# Amino acid swaps in a minibinder against exosporium protein C

The target was exosporium protein C from Bacillales, possibly a single domain of it.

Target sequence: MTKLVDARTSQNASFVNSIFEPVLIFDEETVGQVGLAVGTAGPNLRVQLSGTVTVQLPLAPVLTTITIRVVRGTVETDQLVFSTSQTLDLAITGPQSISFVGSDFNPPIPGSGPLAYTAFISASAIGTARVGPESFNAVAFSD

Starting binder sequence: QPYGITYEEFMRLYGPRMLEYFRQNIYTRDFTARELNRLFTDEDYYDSVSREERAAFNESYRAVMRQQ

The two are predicted to dock like this:
Amino acid sequence: MTKLVDARTSQNASFVNSIFEPVLIFDEETVGQVGLAVGTAGPNLRVQLSGTVTVQLPLAPVLTTITIRVVRGTVETDQLVFSTSQTLDLAITGPQSISFVGSDFNPPIPGSGPLAYTAFISASAIGTARVGPESFNAVAFSD
Amino acid sequence: QPYGITYEEFMRLYGPRMLEYFRQNIYTRDFTARELNRLFTDEDYYDSVSREERAAFNESYRAVMRQQ
Repeated sequence: MTKLVDARTSQNASFVNSIFEPVLIFDEETVGQVGLAVGTAGPNLRVQLSGTVTVQLPLAPVLTTITIRVVRGTVETDQLVFSTSQTLDLAITGPQSISFVGSDFNPPIPGSGPLAYTAFISASAIGTARVGPESFNAVAFSD
Repeated sequence: QPYGITYEEFMRLYGPRMLEYFRQNIYTRDFTARELNRLFTDEDYYDSVSREERAAFNESYRAVMRQQ
């Protein structure tokens, strides 16, 4: 029988144009981090990951790709679980949202502390900013 | 418009401010405008500078982006 083990959410911004956070080029920044309490997990632990980030191009933009990487852990070098890239539409003068869903089946349960997931963002070109909304969530199930 | 300028115009208007930030926070050497441009465009160069220097670049970039 499938049971809910834990659910955690992270929401930096609820609305369009509610933040302005520049996106880095050759480095990444955290856009979400959650920690799941998985001590009650049964067999076949599985985590569903989801999020949205919303970005805006500068005027006269160049070809720009946004990359989102989700790791199991807290730092960029931790195990990659999911990644997605979106080339932005240069004809759109307003915000563009990127929504994603990923999963992590049967992750190792940490010996202590939460099962953490962290989402990172980067851009292939200068001038892109996160403007909101943005969120990152994890839900864990087991048998 | 939070970003109404091209990269060339950005470097002309805000490049000096970023270089001033480096002068105030990095004591081991000076950075030139050419080196600043490389930090934006050349990943091998970006990776070759120190962690402290990358942090200064990223913080100054955030600061000037927020001001435009």

All structures and binding effects described here were predicted by computation, not measured.

1. Swapping G4I and Y46R gave a poorer predicted binder than the starting sequence. Binder G4, in the N-terminal loop, had only grazed target L59, whereas Y46 in helix 3 had rested against target F26 and D27 and hydrogen-bonded to D27. The mutant could not be placed reliably, so whether arginine replaced those contacts was unknown.

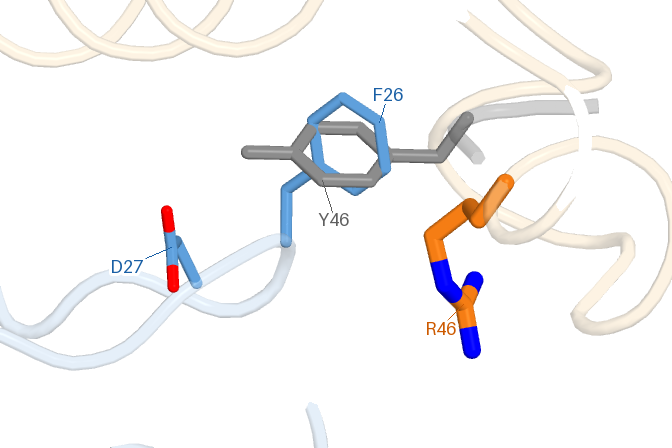
Y46R near target F26 and D27, with the old side chain in gray, the new one in orange and target residues in blue. Only one of the repeated predictions is pictured each time, with dashes for its possible hydrogen bonds; the description keeps to bonds found in a majority of the models.

2. The T41W, E43M mutant was a much poorer predicted binder than the parent sequence. Binder T41 in helix 2 had brushed target F26, and E43 in helix 3 had lain against it. Tryptophan may have been too bulky here, but no dependable binding position emerged to show this.

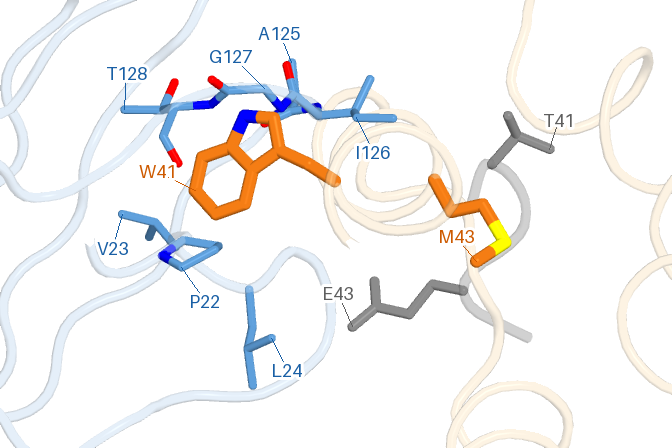
E43M and T41W, laid onto the parent's pose, with target P22 to L24 and A125 to T128.

3. I5Q with L39I also made a poorer predicted binder. Binder I5, in the N-terminal loop, and L39, in helix 2, had made only glancing contact with target L59 and F26, respectively. Such light contacts did not explain the decline, and the mutant's placement was uncertain.

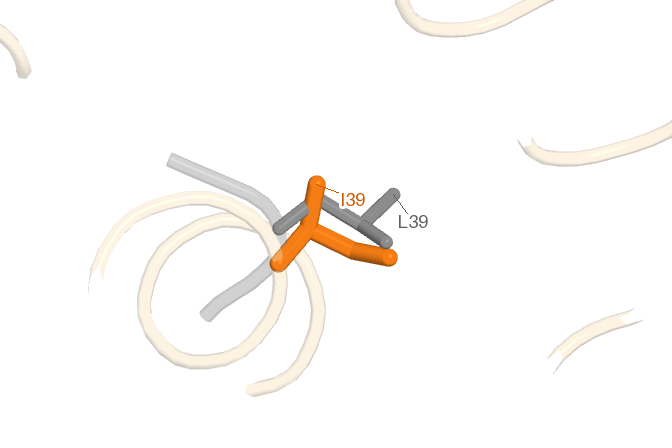
L39I, with no target residue close enough to be drawn.

4. With Q1E and Y3H, predicted binding was essentially unchanged. In the binder's N-terminal loop, Q1 had touched target L59 and Y3 had touched target F20 and P58; neither replacement kept a steady contact. Binder Y61 also lost target I25, but binder G4 gained a backbone hydrogen bond with target L59, which perhaps compensated. The parent sequence was retained.

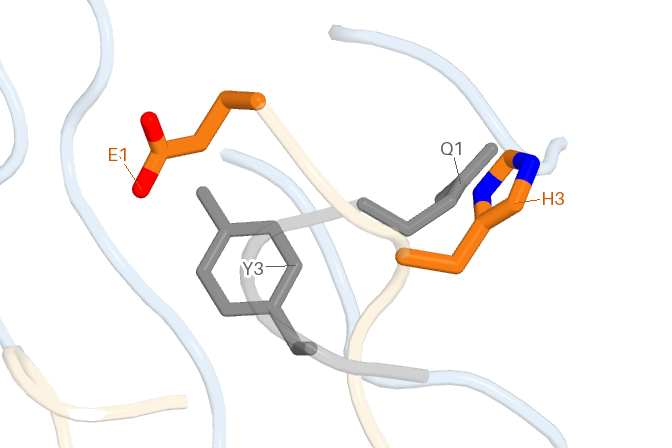
Y3H and Q1E, with the old binder laid onto the new pose and no target residue near enough to draw.

5. A poorer predicted binder came from I5Y and N58D. The new loop tyrosine merely skimmed target P58 and L59. In helix 4, binder D58 touched target L24 as asparagine had, but put a negative charge near target D27. Repulsion was a plausible cause, although the swap was not tested alone.

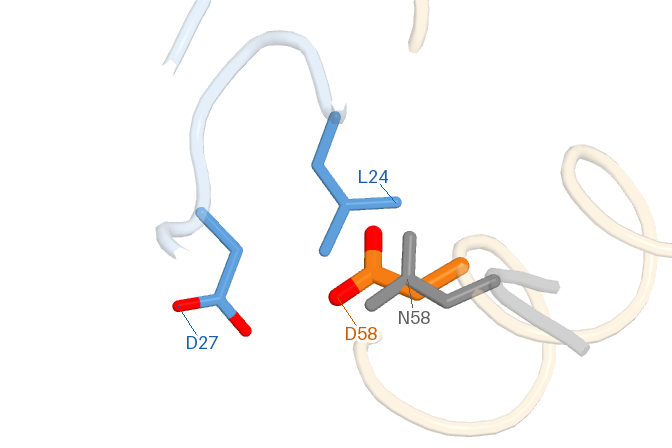
N58D beside target L24 and D27.

6. N58L and Y61F, both in helix 4, yielded a far poorer predicted binder. Binder N58 had met target L24, while Y61 had leaned on target I25 and I126 and hydrogen-bonded to the backbone of target G127. Phenylalanine lacks the hydroxyl for such a bond, a possible explanation, though the modelled complex was too uncertain to confirm it.

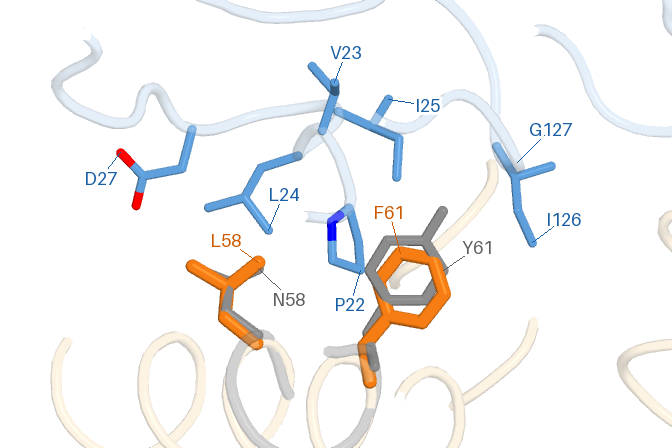
Y61F and N58L, laid onto the parent's pose, with target P22 to I25, D27, I126 and G127.

7. The mutant carrying Y7R and E43Q was a poorer predicted binder. Binder Y7 in helix 1 had contacted target I126, and E43 had contacted target F26. Arginine may have suited the nonpolar isoleucine less well than an aromatic ring did, but the new contacts could not be established.

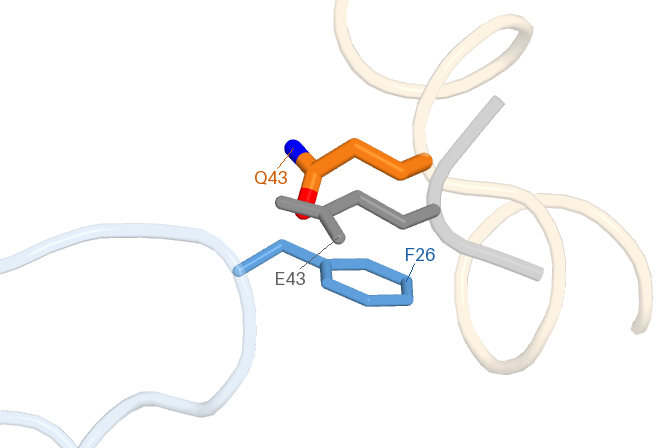
E43Q next to target F26.

8. Combining T41N with Y46E produced a much poorer predicted binder. No trustworthy arrangement of the complex was found. Binder T41 had been marginal to the interface, but replacing Y46 removed the ring beside target F26 and substituted an acid for the hydrogen-bond partner of target D27, itself an acid.

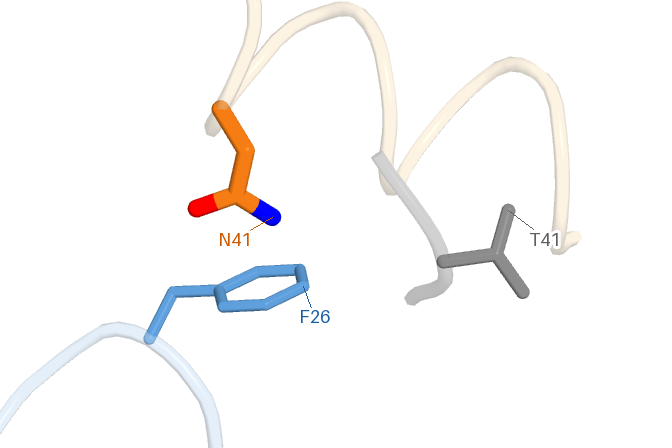
T41N, laid onto the parent's pose, near target F26.

9. D42S plus Y61M was likewise a far poorer predicted binder. Binder D42, in the loop after helix 2, had hardly reached target F26. Methionine at 61 offered neither a ring for target I25 and I126 nor a hydroxyl for target G127, making it the likelier cause, though the mutant's position remained unresolved.

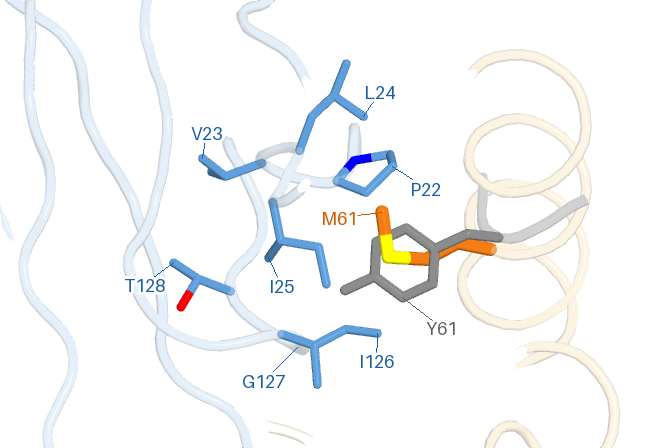
Y61M with target P22 to I25 and I126 to T128.

10. The swaps F40T and M65L left a poorer predicted binder. In helix 2, binder F40 had spanned target I25 and I126, but the smaller threonine reached only I126. Leucine in helix 4 preserved methionine's contacts with target P22 and G127. Binder Y61 lost target I25 while gaining P22, L24 and a hydrogen bond to the V23 backbone. Uncovering I25 may have outweighed those gains.

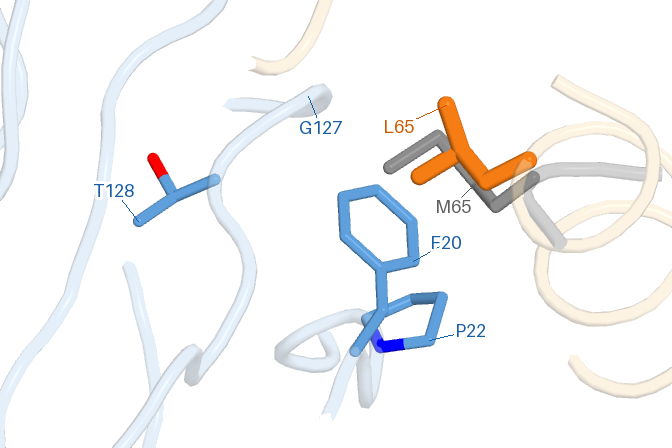
M65L among target F20, P22, G127 and T128.

11. E43R together with R62K gave a better predicted binder, which became the parent sequence. Binder R43 still lay against target F26. In helix 4, K62 kept arginine's contact with target L24 and salt bridge to target E29, and additionally reached target P22. That contact may have helped, as may the switch to positive charge at 43 near an acidic target loop; the two effects were not separated.

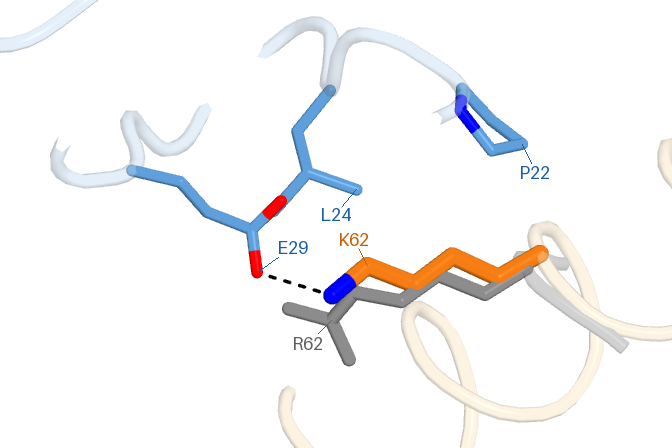
R62K with target P22, L24 and E29.

12. The F10K, L39A mutant was neither a better nor a poorer predicted binder, and was not kept. In helix 1, lysine retained phenylalanine's contact with target I126 and added hydrogen bonds to the backbone of target L59 and A60. Binder A39, like leucine, only grazed target F26. The binder shifted, bringing its Y7 against target A125 and its M11 and Y14 against target I126, but separating its F40 from target I25. Gains and losses apparently balanced.

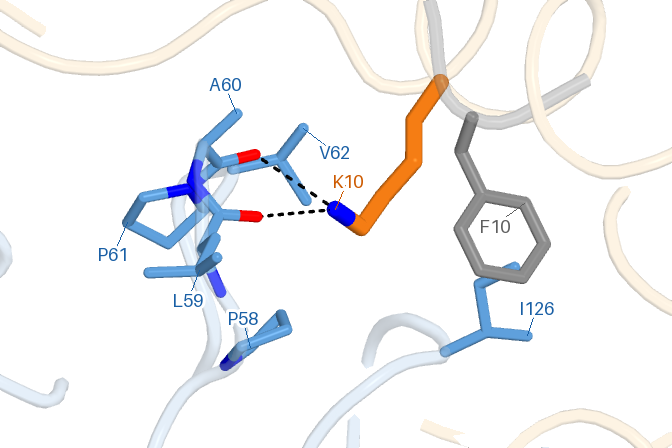
F10K, with the old binder laid onto the new pose, near target P58 to V62 and I126.

13. Y3R and N37Y made a far better predicted binder, and both passed into the parent sequence. Binder Y3 had contacted target P58 and formed a backbone hydrogen bond with target L59; R3 lay against target L63 instead. Position 37, in helix 2, had no steady contact before or after. As the binder moved, its Q1 met target L90, its P2 formed a backbone hydrogen bond with target L63, and its I5 reached target I126, while its R66 left target P22. The reseated N-terminal loop probably mattered, but neither swap could be credited alone.

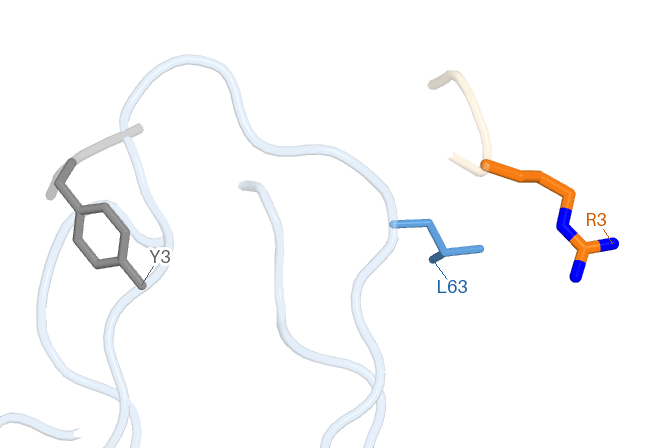
Y3R beside target L63, with the old binder laid onto the new pose.

14. Against this new parent sequence, Y61E with M65F was a much poorer predicted binder. Binder Y61 had engaged target I25, I126 and G127, and M65 had covered target F20, P22 and G127. Although no reliable complex was obtained, a charged glutamate seemed a poor match for this largely nonpolar patch, and a rigid ring might not have fitted where flexible methionine did.

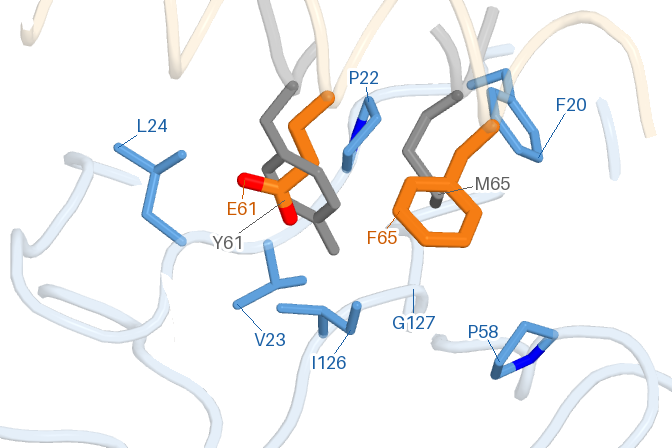
M65F and Y61E with target F20, P22 to L24, P58, I126 and G127.

15. F10W and M65E also resulted in a far poorer predicted binder. Despite its size, tryptophan made weaker contact with target I126 than phenylalanine had. Glutamate kept target P22 but lost F20 and G127, consistent with a site preferring nonpolar side chains. Binder N58 gained a hydrogen bond to target D27 and binder R66 regained target P22, yet the N-terminal contact with target L90 and backbone bond to L63 disappeared.

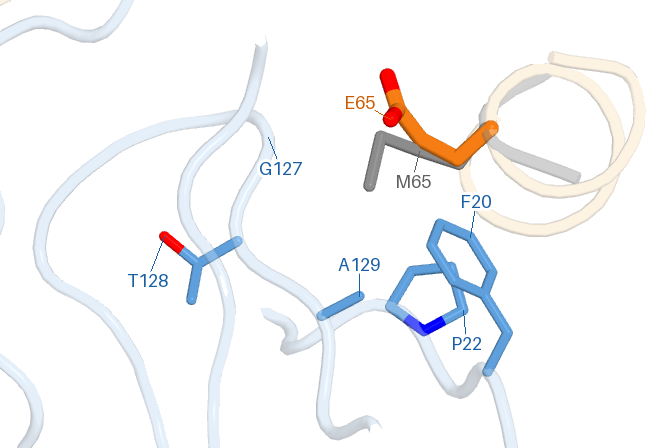
M65E with target F20, P22 and G127 to A129.

16. A much poorer predicted binder followed from D42Y and R43M. Binder D42 had been at the fringe of target F26, with R43 directly against it; the mutant could not be positioned with confidence. Methionine at 43 had also fared badly in mutant 2, suggesting that nonpolar character was not enough there, although each case included another swap.

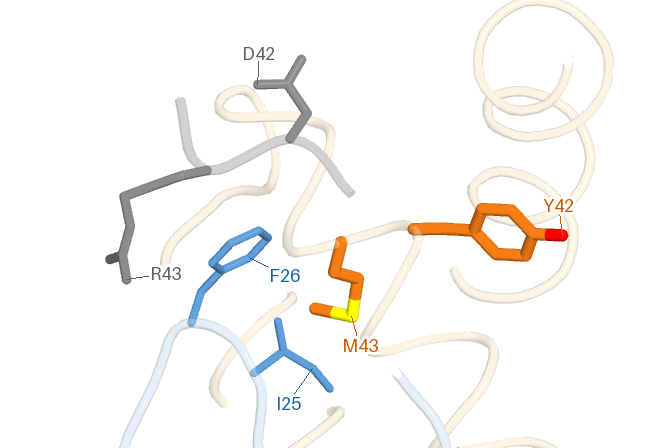
R43M and D42Y, laid onto the parent's pose, near target I25 and F26.

17. Y46I paired with N58K gave a far poorer predicted binder. Isoleucine could not reproduce binder Y46's hydrogen bond to target D27, and lysine put a longer, charged chain where binder N58 had touched target L24. Any attraction between that lysine and D27 went unverified, since the binding geometry was uncertain.

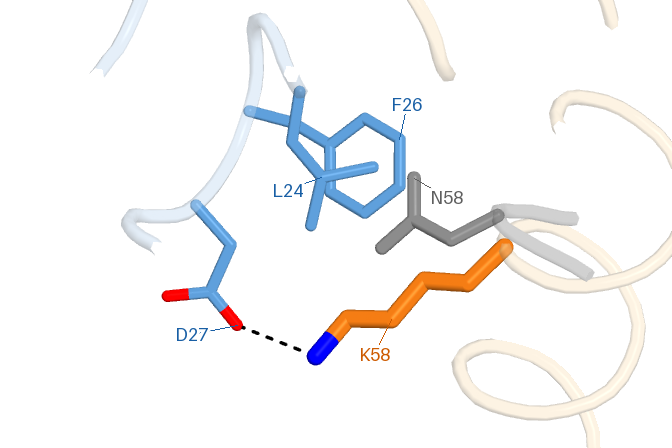
N58K near target L24, F26 and D27.

18. The P2F, K62Y mutant was a much poorer predicted binder. Binder F2 lost proline's backbone hydrogen bond with target L63, and neighboring Q1 lost target L90. Binder Y62 still touched target P22 and L24, but a neutral hydrogen bond to target E29 replaced the salt bridge. Either the loosened loop or the missing charge could have been responsible.

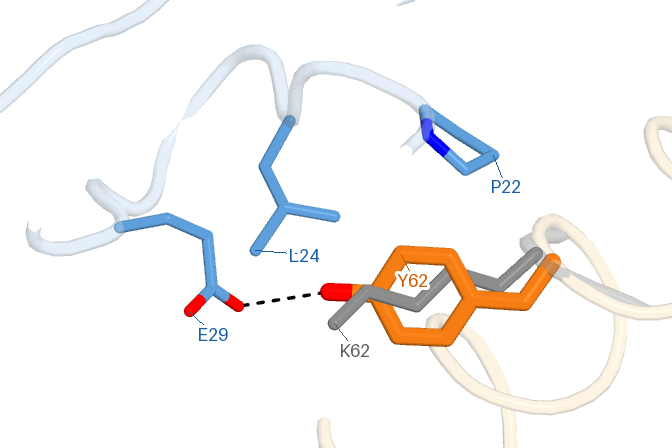
K62Y with target P22, L24 and E29.

The best design overall was mutant 13, carrying Y3R, N37Y, E43R and R62K. It was a far better predicted binder than the starting sequence, and its interface was modelled with confidence.

Final binder sequence: QPRGITYEEFMRLYGPRMLEYFRQNIYTRDFTARELYRLFTDRDYYDSVSREERAAFNESYKAVMRQQ

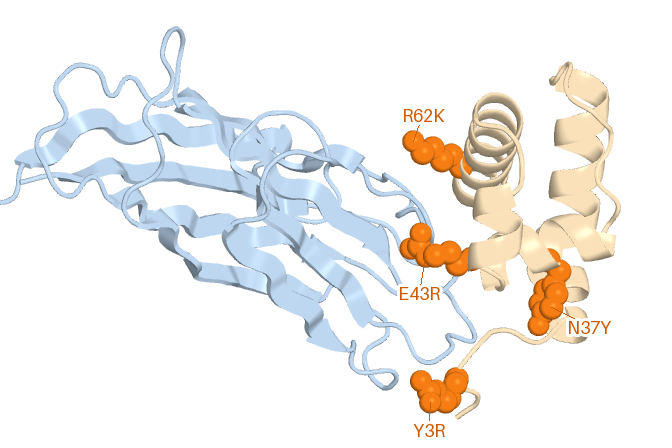
The whole final complex, with the target in pale blue, the binder in pale orange and side chains differing from the start as orange spheres.

The predictions favored a binder that covered the target's nonpolar loops and complemented their acidic neighbors, though paired swaps left each individual preference an inference. Binder F10, Y14, F40 and Y61, joined by I5, gathered around target I126, with F40 and Y61 also covering I25; lysine was tolerated at 10 in a shifted arrangement. Tyrosine was preferred at binder positions 46 and 61, where it combined ring contacts with hydrogen bonds to target D27 and G127, respectively. Flexible methionine suited position 65, over target F20 and P22, and neutral asparagine suited 58, beside target L24. Long basic side chains were favored at 43, against target F26, and at 62 and 66, paired with target E29 and E21. The binder's Q1, P2 and R3 held the N-terminus against target L90 and L63.

The predictions argued against replacing Y46 or Y61, placing acids near target D27 or at binder position 65, shrinking F40, using methionine at 43, and introducing bulky rings at 2 or 62 or tryptophan at 10.